# Fitting an antibody to a charged site on a DUF3253 protein

A lone tryptophan stands out in this site, a large aromatic ring on a surface rich in arginine and glutamate. It belongs to our target, a DUF3253 domain-containing protein from Actinomycetes.

Target sequence: MPDHPSADELRAEILRIAEQRGSDKTLCPSEAARGLGGDTWRDLMPEARRIAFDLAGEGLVDVTQHGDRVEPGVRGPIRIRWVGEPG

The binder is an antibody Fv, which starts as: VH: QVQLLESGGKLVKPGGSLRLSCAASGFTSRNFHTIWIRQAPGKGLEWISYILSRVDVTIYADSLMGRFTISRDNAKNSLYLQMNSLRTEDTAVYYCARTKQGYNRDSGGGKIEYHWGQGTLVTVSS VL: DIVMTQSPLSLPVTPGEPASISCRSSQSLLTSIGNTFLEWYLQKPGQSPQLLIYLVSNRYSGVPDRFSGSGSGTDFTLKISRVEAEDAGVYYCMQSFVVRYTFGGGTKVEIK

Here is the predicted structure of the unmutated complex.
Amino acid sequence: MPDHPSADELRAEILRIAEQRGSDKTLCPSEAARGLGGDTWRDLMPEARRIAFDLAGEGLVDVTQHGDRVEPGVRGPIRIRWVGEPG
Amino acid sequence: QVQLLESGGKLVKPGGSLRLSCAASGFTSRNFHTIWIRQAPGKGLEWISYILSRVDVTIYADSLMGRFTISRDNAKNSLYLQMNSLRTEDTAVYYCARTKQGYNRDSGGGKIEYHWGQGTLVTVSS
Amino acid sequence: DIVMTQSPLSLPVTPGEPASISCRSSQSLLTSIGNTFLEWYLQKPGQSPQLLIYLVSNRYSGVPDRFSGSGSGTDFTLKISRVEAEDAGVYYCMQSFVVRYTFGGGTKVEIK
């Protein structure tokens, strides 16, 4: 099997890291991409970004810039924050 | 009391199929993740799958070459590992484990927990 | 996948003496928020693996304080300050830094 991670793997890794950090911390999509993609991690960035907004649409995370929620189509770096089911 | 119980291991011939079960009880939160790990006789531990139950995503080790699949029965709090096209190198004790690795700010910090079953032996031999 | 390399493969120890086991990862296990996802397991003869250490240096519930973990980034060490007979078994390091978990090859500790 190649070292090319799937969309499902990226989705799982984003959720795993977000939940691990909780609602008071964030991650950049590159953190999931780098962990899974090794030297080719940048190729995963468009899909990681798309998945982040899909997860936000599902209510599992927030996508933010400078702490404010943003919608798909914004320019620039984004952060992902766990929302999930409260404990 | 958290408990995990694997079952279904037995002797099968090469090319055969087998379904293992992992039954869980005492888990009150959905923030656990399930992993399957196997150990060939006299060998080390090998991770074979990771299950993120919250979003129904399963990741498999490449070494399985697509021959195994996970299904679940949430009503019975059970996972099933369907093993097809079995080979002699699949002979191993199969463990399921559940892990909690996250921190939740609102809970005052997380505690890592691991719960392992006792394992179930699968023997693939002519 | 992240490769985890342990040494030694076998470690005979006289009761009461210290023991030290090394683990190296093929990439850093340190996250951007400062956590390092390296764990140590012990599998005693005939038993399921049990967690000893998580996040490099934290002892799991019930683990005696003679067990300690240390390390950073890619290089990790498990120490047993005074080995007892019940410490015999195979020790594994494992990374949980990425979803495709991997184990070291194991270190068999034998009590002489």
């Amino acid at each position: 099997m190649p070292d090319h991670p799937s969309a499902d793997e990226l989705r799982a890794e984003i959720l795993r890291i977000a939940e691990q950090r909780g609602s008071d911390k964030t991650l950049c999509p590159s953190e999931a991409a780098r962990g899974l993609g090794g030297d080719t991690w940048r190729d995963l960035m468009p899909e990681a970004r798309r998945i982040a907004f899909d997860l936000a649409g599902e209510g599992l995370v927030d996508v933010t810039q400078h702490g404010d929620r943003v919608e798909p189509g914004v320019r620039g770096p984004i952060r992902i924050r766990w929302v999930g089911e409260p404990g | 009391q958290v408990q995990l119980l694997e079952s279904g291991g037995k002797l099968v011939k090469p090319g055969g199929s087998l379904r293992l079960s992992c039954a869980a009880s005492g888990f009150t939160s959905r923030n656990f993740h399930t992993i399957w790990i196997r150990q060939a006789p006299g060998k080390g531990l090998e991770w074979i799958s990771y299950i993120l139950s919250r979003v129904d995503v399963t990741i498999y080790a490449d070494s399985l070459m697509g021959r195994f699949t996970i299904s679940r029965d949430n009503a019975k709090n059970s996972l099933y590992l369907q093993m097809n096209s079995l080979r002699t190198e699949d002979t191993a004790v199969y463990y399921c484990a559940r892990t909690k690795q996250g921190y939740n700010r609102d809970s005052g910090g997380g505690k890592i927990e691991y719960h392992w079953g006792q394992g179930t032996l699968v023997t693939v031999s002519s | 996948d992240i490769v985890m390399t342990q040494s030694p493969l076998s470690l005979p120890v006289t009761p009461g003496e210290p023991a030290s086991i090394s683990c190296r990862s093929s990439q850093s296990l340190l996250t951007s928020i400062g956590n390092t996802f390296l764990e140590w397991y012990l599998q005693k003869p005939g038993q399921s693996p049990q967690l000893l250490i998580y996040l490099v240096s934290n002892r799991y519930s019930g683990v005696p304080d003679r067990f300690s973990g240390s390390g950073s980034g890619t290089d990790f060490t498990l120490k047993i300050s005074r080995v007892e007979a019940e410490d015999a078994g195979v020790y594994y390091c494992m990374q949980s830094f990425v979803v495709r978990y991997t184990f070291g090859g194991g270190t068999k500790v034998e009590i002489k």

Binder residues are marked heavy or light and numbered sequentially along each chain, not by an antibody scheme. Every structure and binding outcome here is computed rather than measured. Each variant is built on the best design so far and compared with it.

## The loops facing the target's helices

Problem: Is the heavy H33R variant predicted to be a stronger binder?

Solution: No, a weaker one. This CDR-H1 substitution replaces histidine with a longer, positive side chain. Neither the starting design nor the variant docks reliably, so contacts cannot explain the result.

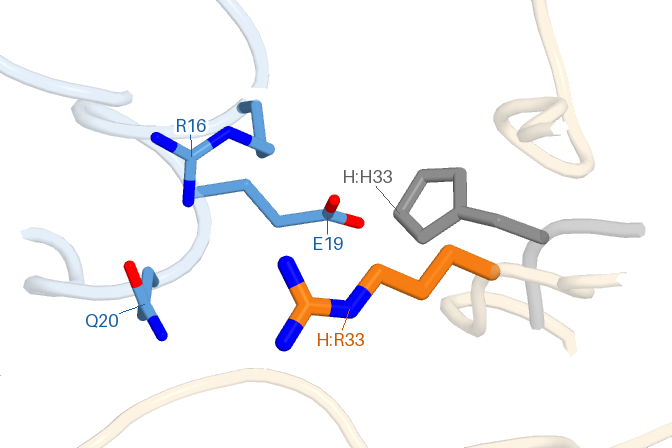
Heavy H33R near target R16, E19 and Q20, with the old side chain gray, the new one orange and target residues blue. In every panel, a dashed line is a polar contact in that particular model; the text counts only contacts that most of the models share.

Problem: After heavy R105N/light V98Q, does predicted binding go down?

Solution: Yes, it goes down. CDR-H3 loses a positive charge and CDR-L3 gains a polar amide. The pose remains uncertain, so the cause does too.

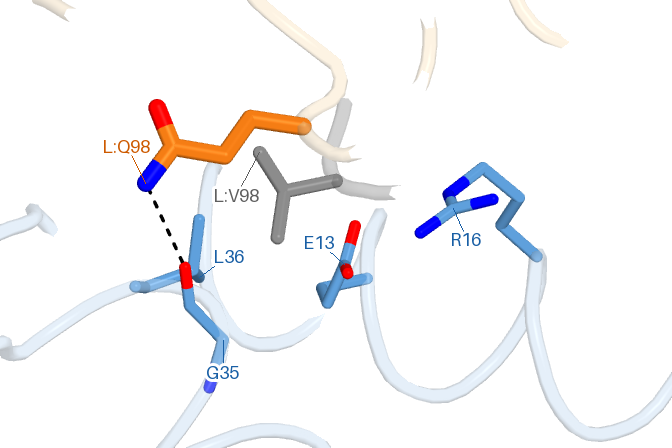
Light V98Q with target E13, R16, G35 and L36.

Problem: Would heavy V57L make a stronger or a weaker candidate?

Solution: Stronger, the prediction suggests, and the substitution is kept. The complex now has a credible pose, with this CDR-H2 leucine against target D8, R11 and A12. Leucine reaches farther than valine, which may let it cover the small alanine and the carbon stems of its charged neighbours.

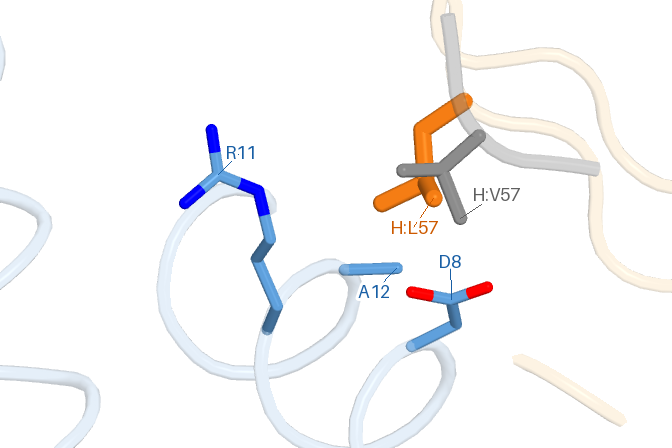
Heavy V57L with target D8, R11 and A12.

Problem: Where does light T31D belong: stronger binder, weaker binder or no change?

Solution: Stronger binder, as modelled, and it carries forward. In CDR-L1, threonine only grazes target R21, whereas aspartate forms a salt bridge with it. Pairing opposite charges is the likely source of the gain.

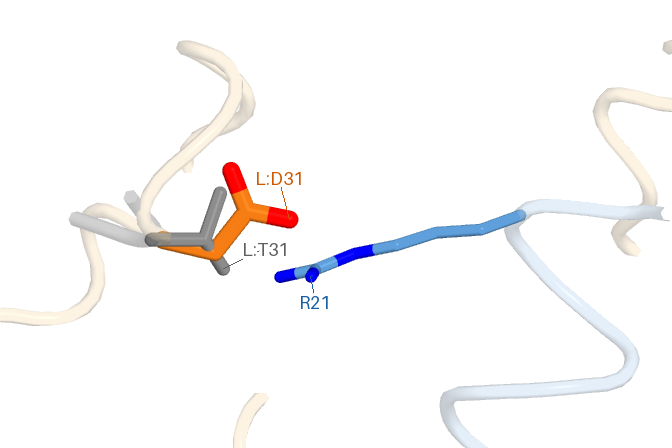
Light T31D with target R21.

## CDR-H2 and the light chain's aromatic rings

Problem: Does heavy I59V hurt or help predicted binding?

Solution: Neither, so isoleucine stays. From CDR-H2 it lies against target D8, E9 and A12, while valine reaches only E9. A slightly smaller branched, hydrophobic side chain apparently suffices.

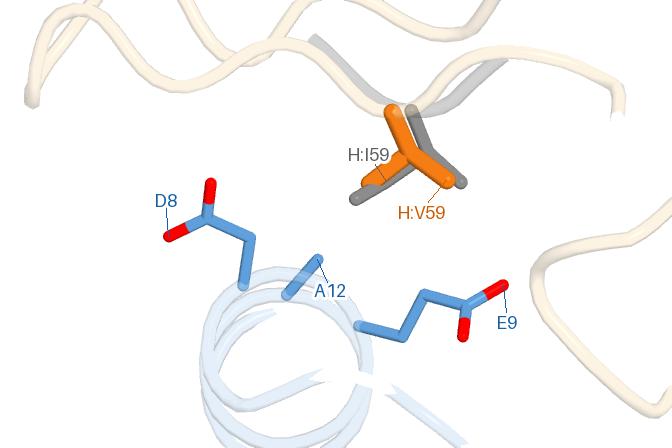
Heavy I59V with target D8, E9 and A12.

Problem: Is the heavy L57I/I59G variant a stronger binder?

Solution: No, it is predicted to be far weaker. The two original residues together cover target D8, E9, R11 and A12, and the variant has no dependable pose. Glycine removes a side chain and isoleucine shifts a branch point, so either could disrupt the patch.

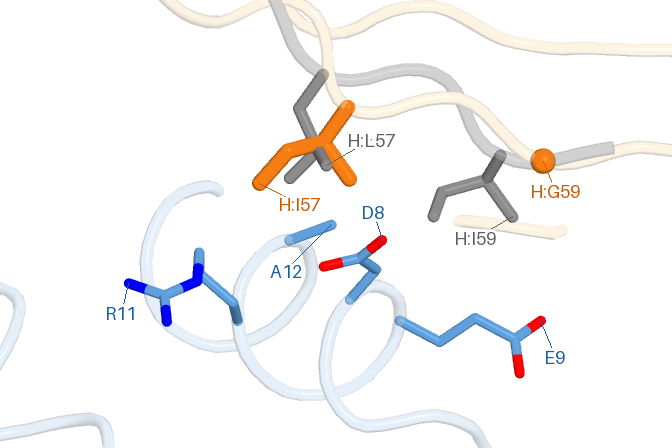
Heavy L57I/I59G with target D8, E9, R11 and A12.

Problem: Does predicted binding fall after light F37V/F97H?

Solution: Yes, steeply. In CDR-L1, light F37 rests on target Q20, which valine hardly reaches. In CDR-L3, light F97 makes a backbone hydrogen bond to target R16, which histidine only brushes. New packing between light V99 and that arginine does not compensate. The phenyl rings may support the loops' shapes, but their effects are not separated here.

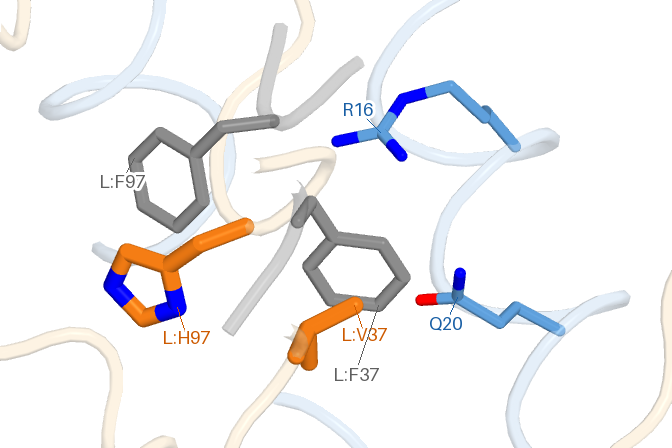
Light F37V/F97H with target R16 and Q20.

## Around the target's glutamine and its neighbours

Problem: Would heavy N31K/G110L be a stronger or a weaker candidate?

Solution: Stronger, by prediction, and both substitutions are kept. In CDR-H3, leucine settles against target Q20, where glycine has no lasting contact. In CDR-H1, lysine gives up asparagine's packing on target G87 and just skims E19.

Elsewhere, heavy L52 gains contact with target A12, and heavy Y103 and light I33 with target K25, while heavy R54 loses a hydrogen bond to the target's E85 backbone. Broader packing plausibly explains the gain, though neither substitution can take sole credit.

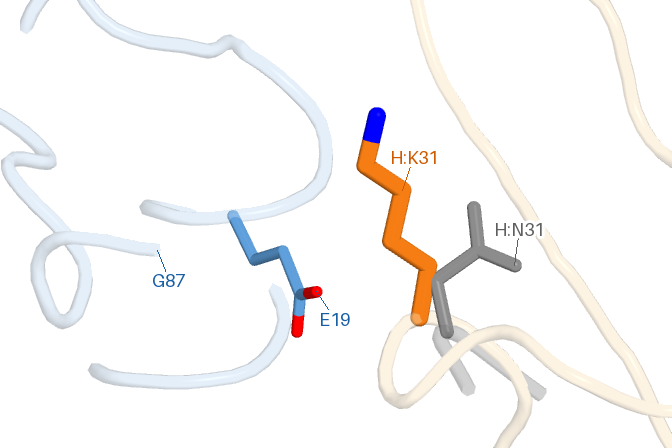
Heavy N31K with target E19 and G87.

Problem: Does heavy R54K/light S32Y count as stronger, weaker or no change?

Solution: No predicted change, and the pair is set aside. The CDR-H2 lysine keeps arginine's contact with target W82, the site's tryptophan, but loses the salt bridge to E19. In CDR-L1, tyrosine trades serine's hydrogen bonds to target R21 and E31 for packing on E31 and R34 and a hydrogen bond to R34. Heavy V55 also meets target L60, and light V98 meets target E13 and L36, so gains and losses may cancel.

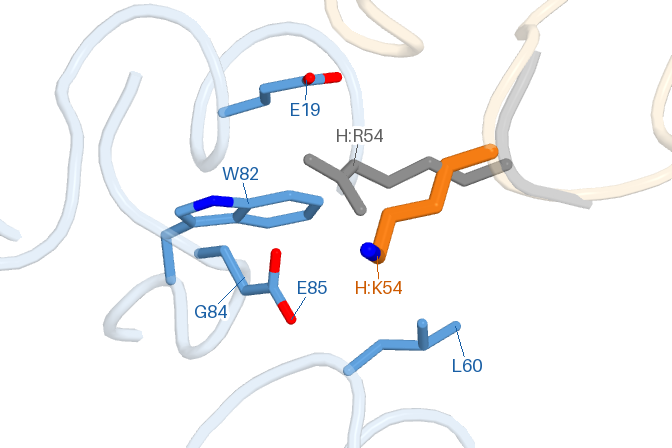
Heavy R54K with target E19, L60, W82, G84 and E85.

Problem: Is light S32G expected to hurt or help binding?

Solution: Neither, and serine stays. Its hydrogen bonds to target R21 and E31 give way to a backbone bond to E31. Light V98 gains packing on target E13 and L36, and light V99 on target E13, while light S96 loses its backbone bond to target R16. The serine hydroxyl appears dispensable.

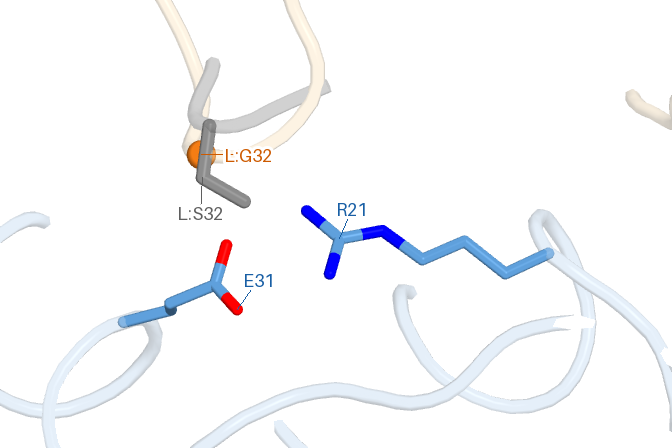
Light S32G with target R21 and E31.

## The heavy chain along the target's helix

Problem: Is the heavy I59E variant a stronger binder?

Solution: No, it is modelled as much weaker. Glutamate loses isoleucine's contacts with target D8 and A12. It still touches target E9 and hydrogen-bonds to its backbone, but this brings two negative charges together. Repulsion and lost packing probably outweigh the new bond. Heavy V55 also lets go of target L15, and light S96 loses its bond to target R16.

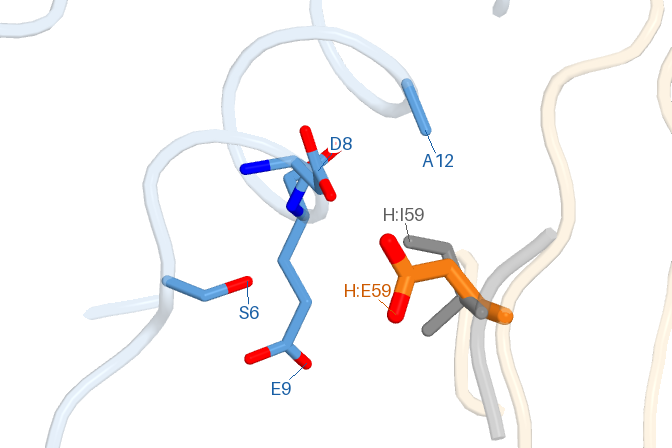
Heavy I59E with target S6, D8, E9 and A12.

Problem: Does predicted binding drop with heavy Y50F/G102S?

Solution: No, it stays level, and neither is kept. Either ring at heavy 50 in CDR-H2 lies against target R16, and either residue at heavy 102 in CDR-H3 scarcely reaches target Q20. New packing by light V98 and V99 around target A12 and E13 may offset the hydrogen bonds lost from heavy H33 to target E19 and from light S96 to target R16.

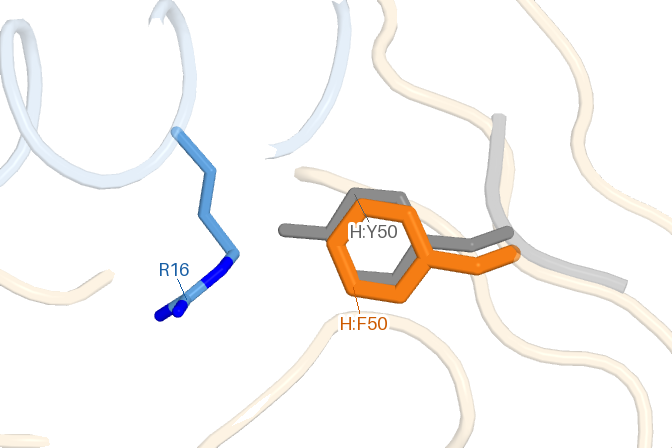
Heavy Y50F with target R16.

Problem: Would heavy I59M/Y103F be a stronger or a weaker candidate?

Solution: Weaker, the prediction suggests. Methionine holds target E9 and A12 but loses D8, while the CDR-H3 phenylalanine keeps tyrosine's contacts with target R21 and K25. Light S96 again loses its bond to target R16. Flexible methionine may fit less well than a branched residue, though the missing tyrosine hydroxyl could also matter.

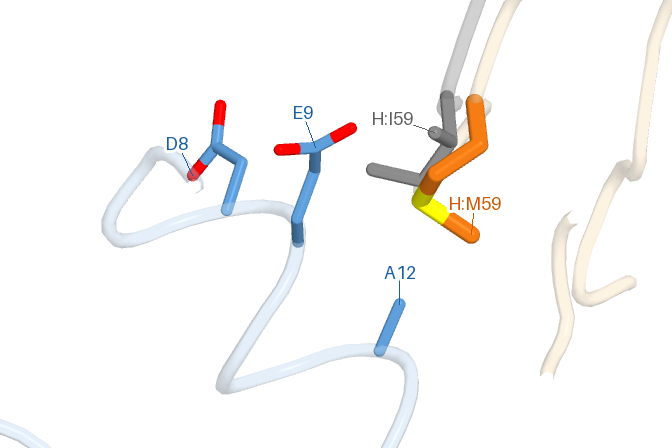
Heavy I59M with target D8, E9 and A12.

Problem: Which bin fits heavy I59N/light D31M: stronger, weaker or no change?

Solution: Weaker, by a wide predicted margin. The variant removes both the hydrophobic side chain over target D8, E9 and A12 and the charge that pairs with target R21, and no reliable pose remains. Earlier variants suggest that both losses could contribute.

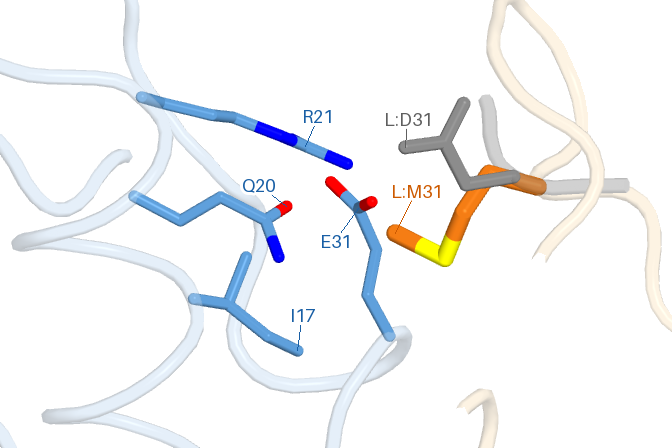
Light D31M, laid onto the earlier design's pose, with target I17, Q20, R21 and E31.

## CDR-L3 and the CDR1 loops

Problem: Does light I33L/V99I hurt or help predicted binding?

Solution: It helps, and both carry forward. The CDR-L1 leucine touches target R21 and K25, as isoleucine does. In CDR-L3, light I99 keeps valine's backbone hydrogen bond to target E13 and adds packing on A12, E13 and R16. The extra carbon may fill space along the helix, although neither substitution is tested alone.

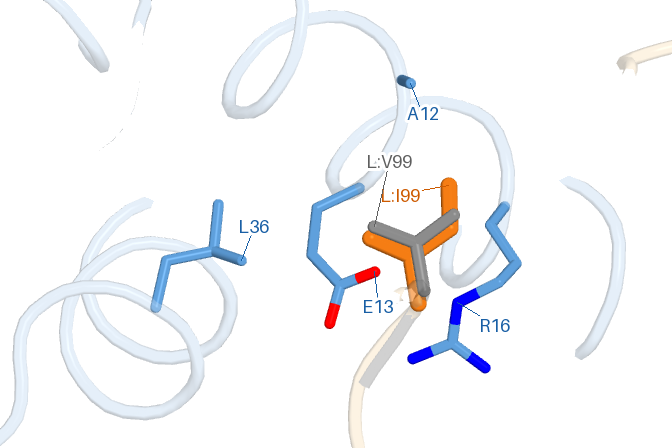
Light V99I with target A12, E13, R16 and L36.

Problem: Is the heavy S29N variant a stronger binder?

Solution: No, it is expected to bind about as well, so serine stays. This CDR-H1 serine only grazes target G87, and asparagine makes no steady contact. There seems to be little to lose here.

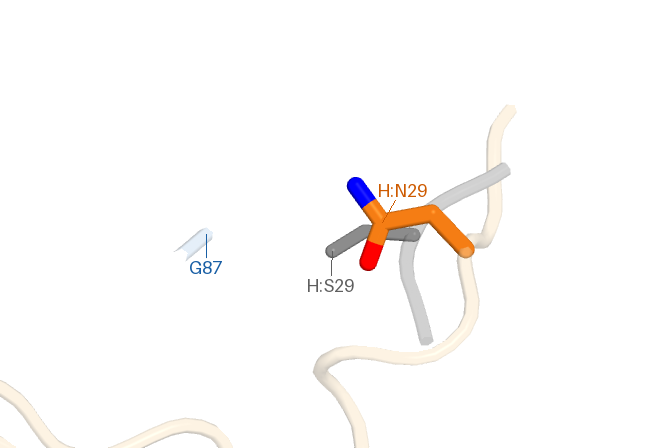
Heavy S29N with target G87.

Problem: After light S32N, does predicted binding go down?

Solution: No, it holds level, and serine remains. Asparagine loses the hydrogen bond to target R21 but keeps one to E31 and packs against it. This again points to a tolerant position.

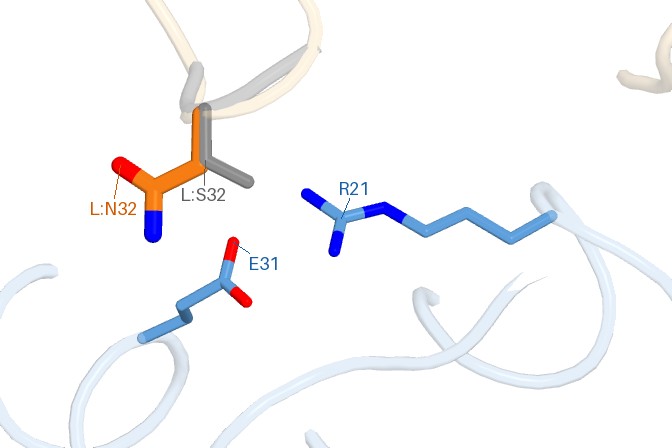
Light S32N with target R21 and E31.

## The whole interface

The best design overall carries heavy N31K/V57L/G110L and light T31D/I33L/V99I. It has a confidently modelled interface and is predicted to bind far better than the start.

Final sequences: VH: QVQLLESGGKLVKPGGSLRLSCAASGFTSRKFHTIWIRQAPGKGLEWISYILSRVDLTIYADSLMGRFTISRDNAKNSLYLQMNSLRTEDTAVYYCARTKQGYNRDSGGLKIEYHWGQGTLVTVSS VL: DIVMTQSPLSLPVTPGEPASISCRSSQSLLDSLGNTFLEWYLQKPGQSPQLLIYLVSNRYSGVPDRFSGSGSGTDFTLKISRVEAEDAGVYYCMQSFVIRYTFGGGTKVEIK

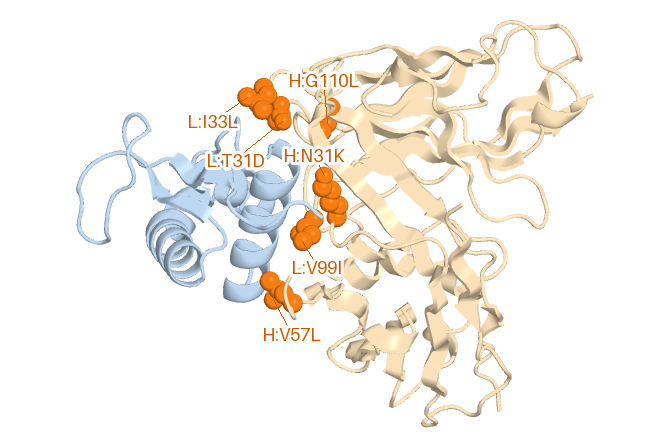
The whole final complex, with the target pale blue, the binder pale orange and side chains that differ from the start as orange spheres.

The predictions favor branched, hydrophobic side chains along this target's charged helix: leucine at heavy 57 and isoleucine or valine at heavy 59, over target D8 to A12. They also favor aspartate at light 31, opposite target R21. Heavy L110 on target Q20 and light I99 on target A12, E13 and R16 extend the packing, though each arrives with a partner substitution.

Around these, the final model has salt bridges from heavy R30 to target E85, heavy R54 to target E19 and light R100 to target E9, none tested alone. Light 32 and heavy 29 accept the alternatives tried.

Above all, the predictions argue against a negative charge at heavy 59, beside target E9. With less certainty, since the evidence comes from paired substitutions, they favor avoiding glycine, asparagine and methionine there, and keeping the phenylalanines at light 37 and 97 against target Q20 and R16.